The starting design is a 63-residue minibinder with three helices and a short tail, modelled against a globin domain-containing protein from Nitrospirota. Its third helix lies along the target's helices, its first two add contacts alongside, and its tail reaches in among largely hydrophobic side chains.

Target: MPIRDVIASYGRCCVHPAFFDRFYEIFLASDPVIRPMFARTNFAKQKALLREGVSMLLMHLEGKPVGTACLDRIAETHSPKRMNVTARLYELWITSLVKTIKEFDGECTPEVEAEWRRALHAGVHYLMMQGVKAA

Starting binder: MTVKEEVEKQLEIIREVIGEEAYEANRKEFERLKKEDSKLESRDPLEIMARIFERVHEGAKFI

Folding the sequences together gives this model.
Amino acid sequence: MPIRDVIASYGRCCVHPAFFDRFYEIFLASDPVIRPMFARTNFAKQKALLREGVSMLLMHLEGKPVGTACLDRIAETHSPKRMNVTARLYELWITSLVKTIKEFDGECTPEVEAEWRRALHAGVHYLMMQGVKAA
Amino acid sequence: MTVKEEVEKQLEIIREVIGEEAYEANRKEFERLKKEDSKLESRDPLEIMARIFERVHEGAKFI
């Protein structure tokens, strides 16, 4: 079950307190457009949302309705009328997250990495589709 | 099962999947919402969870 392999991988990452710190280090350095978006960010709160948001994305893909309900709220805030998070920004986010996962999950084989990319692209596709409907 | 009981069930999923800190933050907002919303038992439990999620993370970005 590919989603279960991804969920297990995420669990292995999340036991490391530094995982989300490292993600933002990579993400903020990934493109000059990113750092200004976070200029006034409380990173303690931001890391908490990222942890829960990725969890909601994975729960959504697993078919858990609470994941979908929460993802719909994320889709609205990231929609063209609000933050306007573009496909390019989501690609930088996915790439940065996968780089971080590969650093922290000692069991992240090429197969697990591929499943992660599929899951993250599916979740982002859902977010973008729901964001268009919300706009 | 009551709406409150269903929300408690969803909070336990949060504890299992995400962890104790997330559970406590979400539960704190649920306790606050119970006091604010006199018609809580007429609401969709999943909408309640989504409102709680929004309150816990007010002002933050997913990415």

The binder's F53, F62 and I63 supply much of the nonpolar contact. Its N26 and H57 hydrogen-bond to target E52, while its E47 and E54 form salt bridges with target R73.

All structures and binding changes here are computed predictions, not lab measurements. Each mutant is made from, and compared with, the best design so far, called the incumbent.

## Mutant 1: position 49

Binder M49, in helix 3, rests against target V66. Does binding survive M49→V intact?

Result: Yes, and it is predicted to improve, so this mutant becomes the incumbent. Valine still meets V66, and binder I13, I14 and A50 gain contacts with target K64, M56 and C70, respectively. The shorter side chain may let the helices settle closer.

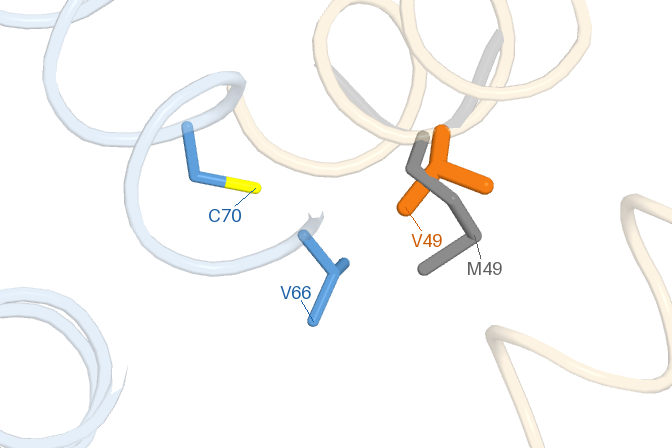
M49→V beside target V66 and C70, with the old side chain gray, the new one orange and target residues blue. The close-ups each come from a single predicted structure, whose polar contacts are dashed; a bond that most other predictions lack is treated as absent in the text.

## Mutant 2: positions 10, 58 and 60

Binder Q10 touches target V66, E58 has a backbone hydrogen bond with target K45, and A60 sits against target K45, Q46 and L49. Would Q10→N/E58→F/A60→S disrupt binding?

Result: Yes, predicted binding is badly disrupted, and the incumbent stays. The mutant cannot be placed reliably on the target, so contacts offer no explanation and no single substitution can be blamed.

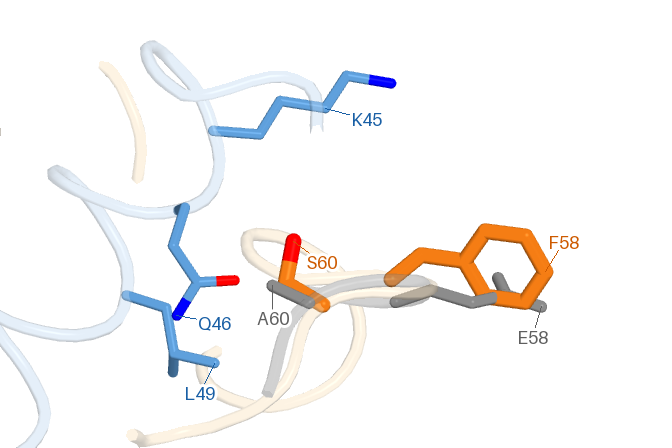
A60→S and E58→F near target K45, Q46 and L49.

## Mutant 3: position 61

In the binder's tail, K61 touches target M83 and makes a backbone hydrogen bond with target Q46. Does K61→V compromise binding relative to the incumbent?

Result: No, it is a predicted improvement and is carried forward. Valine keeps those contacts and adds target H78. A compact, uncharged side chain probably suits this partly nonpolar spot better than a long, charged one.

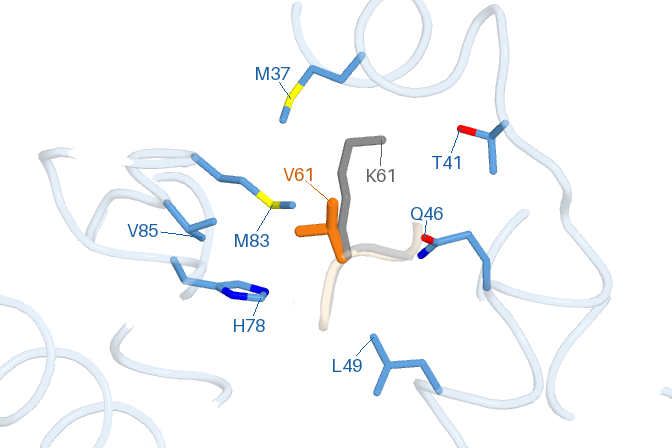
K61→V among target residues including Q46, H78 and M83.

## Mutant 4: position 62

Binder F62, also in the tail, fills a pocket lined by target L49, L50, G53, V54, I74, H78, W93 and L127. Should F62→Y bind worse than the incumbent?

Result: Yes, it is predicted to bind far worse and is dropped. Tyrosine keeps a backbone hydrogen bond with target H78 but otherwise meets only L49, I74 and T77. Its hydroxyl is probably costly to bury in so greasy a pocket.

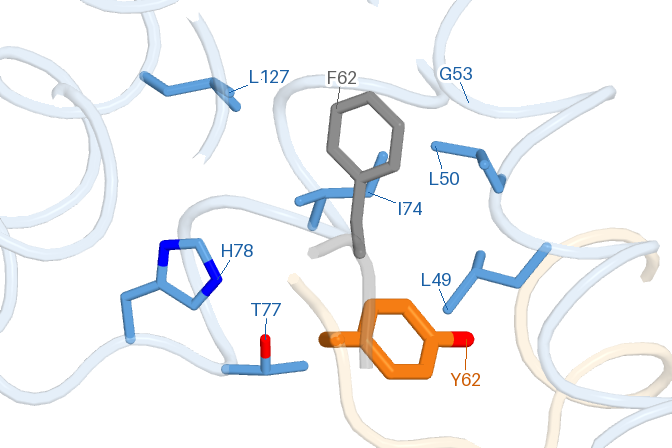
F62→Y with target residues including L49, I74, T77 and H78.

## Mutant 5: glutamine at 62

The incumbent still holds F62 in that pocket, against target L50, W93 and their neighbours. Does F62→Q strengthen or weaken the complex?

Result: It greatly weakens the modelled complex, so F62 stays. Glutamine touches only target H78, and binder F53 loses target L49. A flexible amide appears to be a poor replacement for a broad hydrophobic ring.

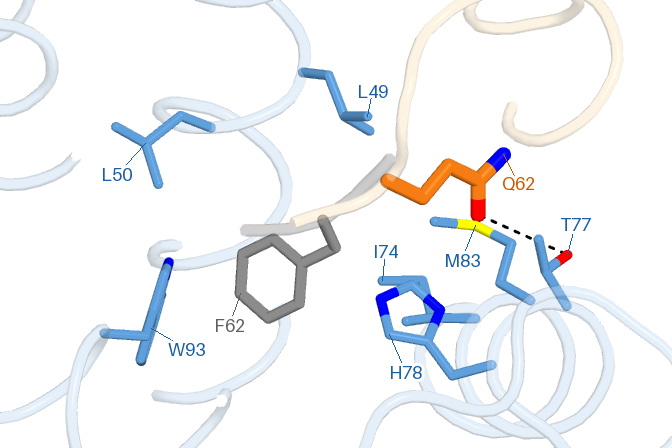
F62→Q with target residues including L50, H78 and W93.

## Mutant 6: asparagine at 61

Binder V61 lies against target H78 and M83, with a backbone hydrogen bond to Q46. Does binding survive V61→N intact?

Result: No, predicted binding weakens sharply, and V61 stays. Asparagine keeps the Q46 bond but trades H78 and M83 for target F38 and hydrogen bonds to T41 and the M37 backbone. Binder F53 and F62 both lose target L49. The new bonds may draw the tail away from better packing.

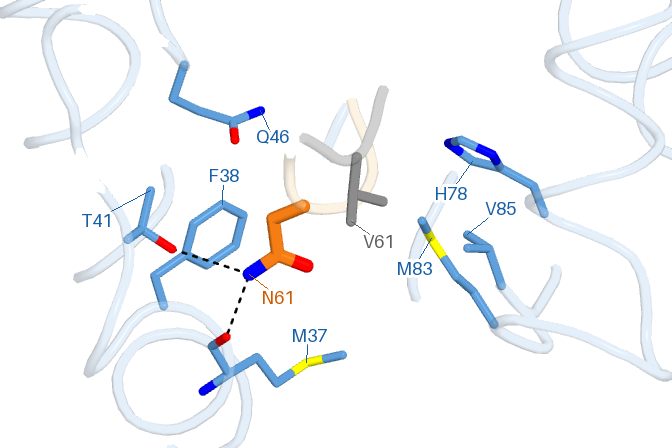
V61→N with target residues including M37, F38, T41 and Q46.

## Mutant 7: position 57

Binder H57, in helix 3, touches target A48 and L49 and hydrogen-bonds to target E52. Would H57→F disrupt binding?

Result: Yes, severely in the prediction, and the incumbent stands. Phenylalanine touches the same residues but cannot make the hydrogen bond, and the tail sheds some contacts. Covering a carboxylate with a nonpolar ring is the likely cost.

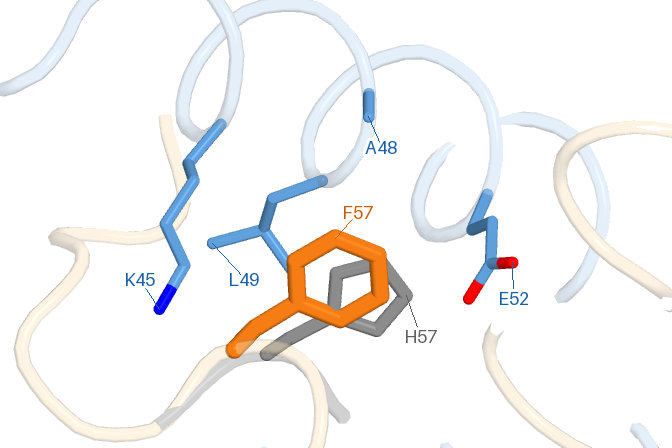
H57→F beside target K45, A48, L49 and E52.

## Mutant 8: positions 22, 50 and 60

Binder A22 meets target E52, A50 meets target A69, and A60 meets target K45, Q46 and L49. Does A22→H/A50→N/A60→T compromise binding?

Result: Yes, predicted binding suffers greatly, and the mutant is set aside. No trustworthy bound arrangement emerges. Enlarging these alanines together may crowd the interface, but their effects cannot be separated.

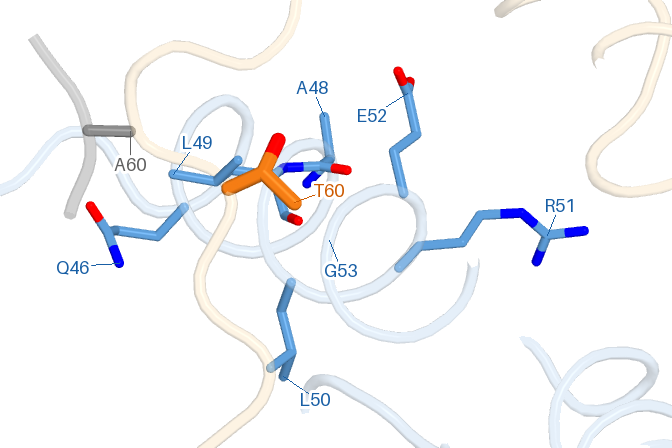
A60→T laid onto the earlier design's pose, near target residues including Q46 and L49.

## Mutant 9: positions 13, 47 and 62

Binder I13, in helix 1, touches target K64. Binder E47 pairs with target R73, and F62 occupies the hydrophobic pocket. Should I13→E/E47→D/F62→Y bind worse than the incumbent?

Result: No, it is predicted to bind better, and all three substitutions are carried forward. The binder shifts on the target. E13 has no stable partner, D47 keeps the salt bridge, and Y62 touches only target I74. In helix 1, E16 gains a backbone hydrogen bond with target R51, V17 reaches target Y10, and I14 moves from target M56 to M59, while I18 loses target S55 and M59.

Since F62→Y alone fares far worse, the shifted pose may compensate for the lost pocket contacts. No one substitution can take the credit.

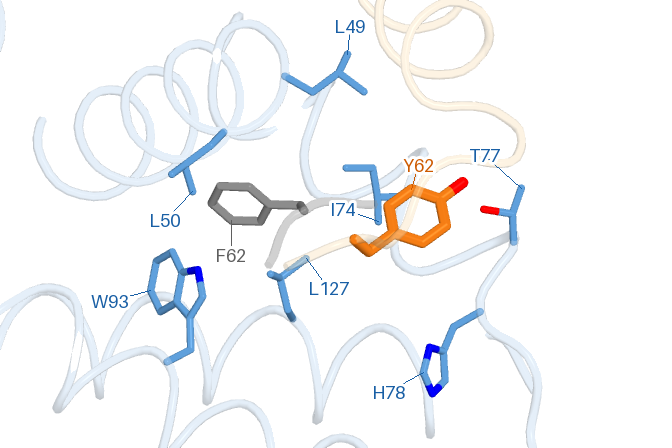
F62→Y with target residues including I74, H78 and W93.

## Mutant 10: position 18

Binder I18, at the end of helix 1, touches target E52 and has a backbone hydrogen bond with R51. Does I18→M strengthen or weaken the complex?

Result: It weakens the predicted complex by a wide margin, so I18 stays. Methionine keeps those contacts and adds target S55 and M56, but binder E16 loses target R51 and binder V17 loses target Y10. The longer side chain seems to displace helix 1.

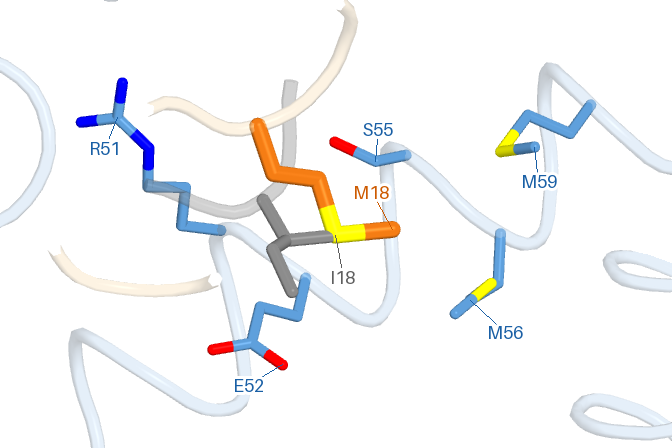
I18→M with target R51, E52, S55, M56 and M59.

## Mutant 11: positions 14, 47 and 54

Binder I14 touches target M59. Binder D47 and E54 both form salt bridges with target R73, and E54 also meets target T77. Does binding survive I14→F/D47→E/E54→D intact?

Result: No, it is expected to be much weaker, and the incumbent holds. F14 spans target M56 and M59 and E47 keeps its salt bridge, but D54 loses both its bridge and T77. Aspartate may be too short there, though the other substitutions could also contribute.

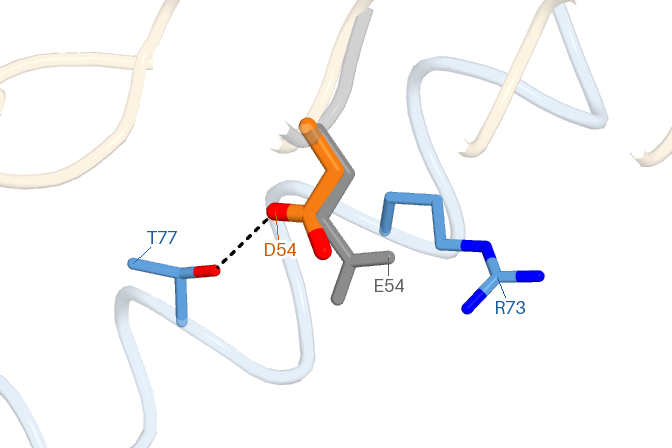
E54→D beside target R73 and T77.

## Mutant 12: position 50

Binder A50, in helix 3, nestles against target A69, C70 and R73. Would A50→G disrupt binding?

Result: No, predicted binding looks about the same, and without a gain the incumbent keeps A50. Glycine only grazes those residues, and binder V49 loses target V66. The methyl group apparently contributes less than its contacts suggest.

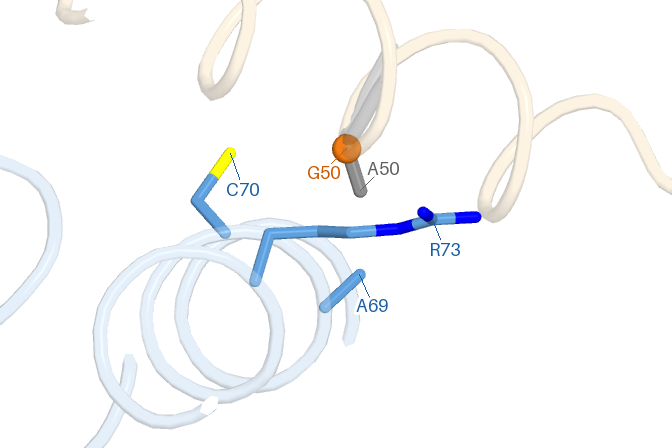
A50→G beside target A69, C70 and R73.

## Mutant 13: position 22

Binder A22, in helix 2, sits against target E52. Does A22→F compromise binding relative to the incumbent?

Result: Yes, computed binding is heavily compromised, and A22 stays. The ring adds target A48, but binder E16 and V17 lose their backbone hydrogen bonds with target R51, and V17 loses target Y10. The extra bulk probably upsets a close fit.

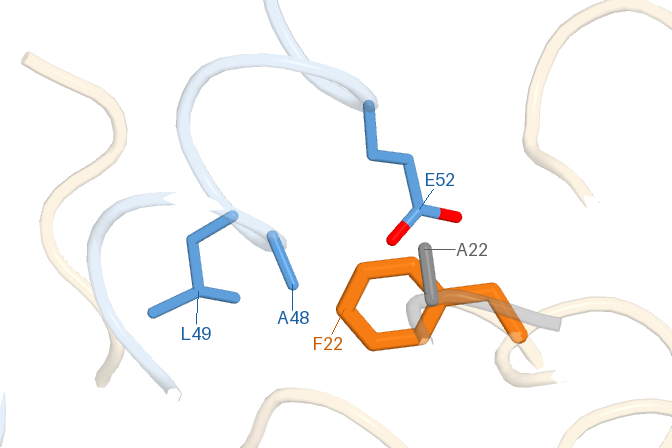
A22→F beside target A48, L49 and E52.

## Mutant 14: position 19

Binder G19, in the loop after helix 1, only brushes target R51. Should G19→A bind worse than the incumbent?

Result: Yes, far worse by prediction, so it is discarded. Alanine lightly touches target A48 and R51, while binder E16 and V17 again lose their hold on target R51, and V17 on Y10. Glycine may allow a turn, or a close approach, that a side chain hinders.

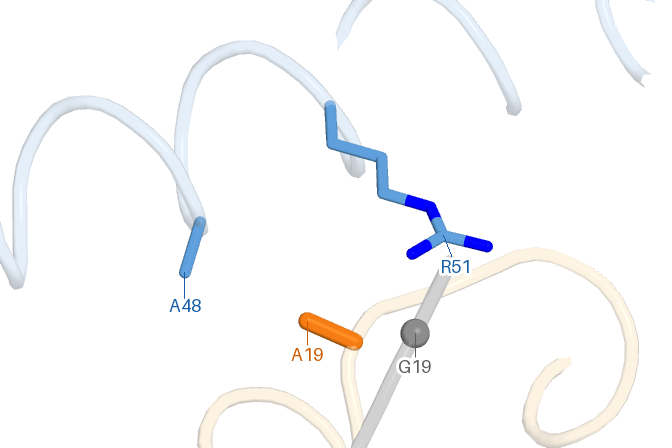
G19→A near target A48 and R51.

## Mutant 15: positions 19, 22 and 54

Binder G19 skims target R51, A22 meets target E52, and E54 engages target R73 and T77. Does G19→F/A22→V/E54→I strengthen or weaken the complex?

Result: It leaves the modelled complex far weaker and is not kept. F19 reaches target F20, A48 and R51, V22 moves to target A48, and I54 touches R73 without a salt bridge. Binder E16 and I18 lose their backbone bonds with R51. The added nonpolar contact apparently cannot repay the lost polar interactions, though each substitution's share is unknown.

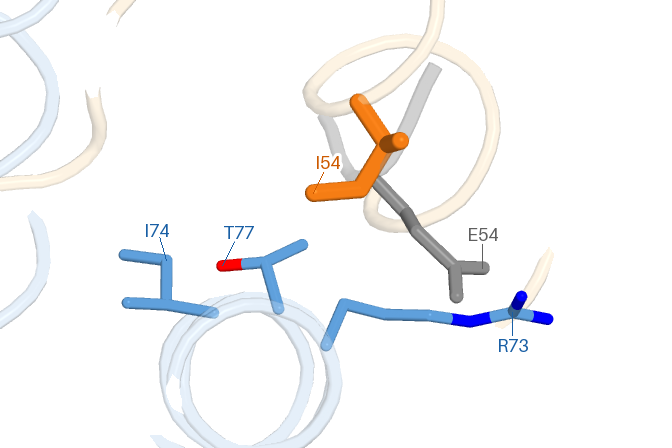
E54→I beside target R73, I74 and T77.

## Mutant 16: valine at 22

The incumbent's A22 presents just a methyl group to target E52. Does binding survive A22→V alone?

Result: No, predicted binding falls steeply, and alanine stays. Valine touches target A48 as well as E52, and binder I14 gains target M56. These contacts do not explain the drop. Crowding is plausible, as with phenylalanine, and valine is also less at home in a helix.

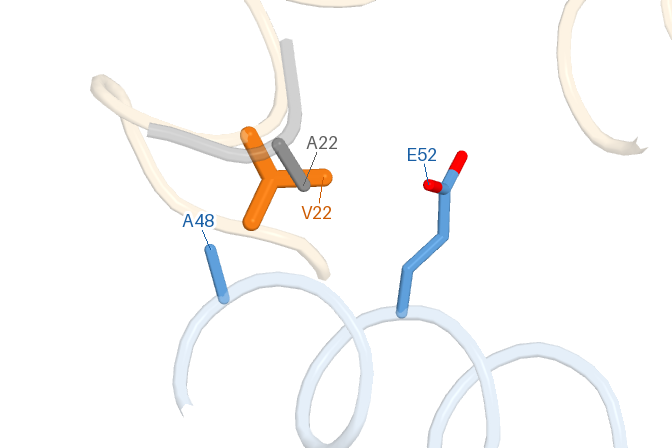
A22→V beside target A48 and E52.

## What this target wants

The best design is mutant 9, which carries I13→E/E47→D/M49→V/K61→V/F62→Y. It is predicted to bind far better than the start, with a confidently modelled interface.

Final binder: MTVKEEVEKQLEEIREVIGEEAYEANRKEFERLKKEDSKLESRDPLDIVARIFERVHEGAVYI

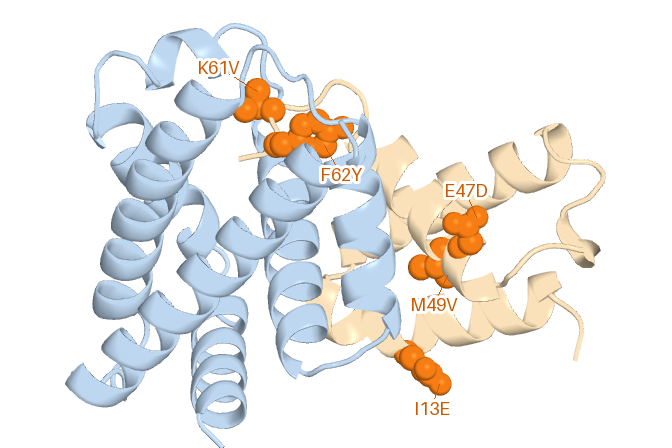
The whole final complex, with the target pale blue, the binder pale orange and side chains that differ from the start as orange spheres.

The predictions favor a third helix with a hydrophobic centre and matched polar partners. Binder F53 lies against target M56, C70 and I74, while L46 and a compact V49 cover target V66. Acidic side chains at binder positions 47 and 54 pair with target R73, with glutamate's reach apparently useful at 54. Target E52 takes hydrogen bonds from binder N26 and H57, and a nonpolar ring at 57 is disfavored.

Where the binder's first two helices meet, the predictions favor keeping I18, G19 and a small A22. Substitutions here often cost backbone hydrogen bonds with target R51, so added bulk is best avoided even when it brings new contacts.

In the tail, they favor valine over lysine or asparagine at 61, with I63 resting against target F27 and W93. Position 62 prefers phenylalanine to tyrosine or glutamine in the original pose. Tyrosine comes out ahead only alongside I13→E/E47→D, so those substitutions are best kept as a set.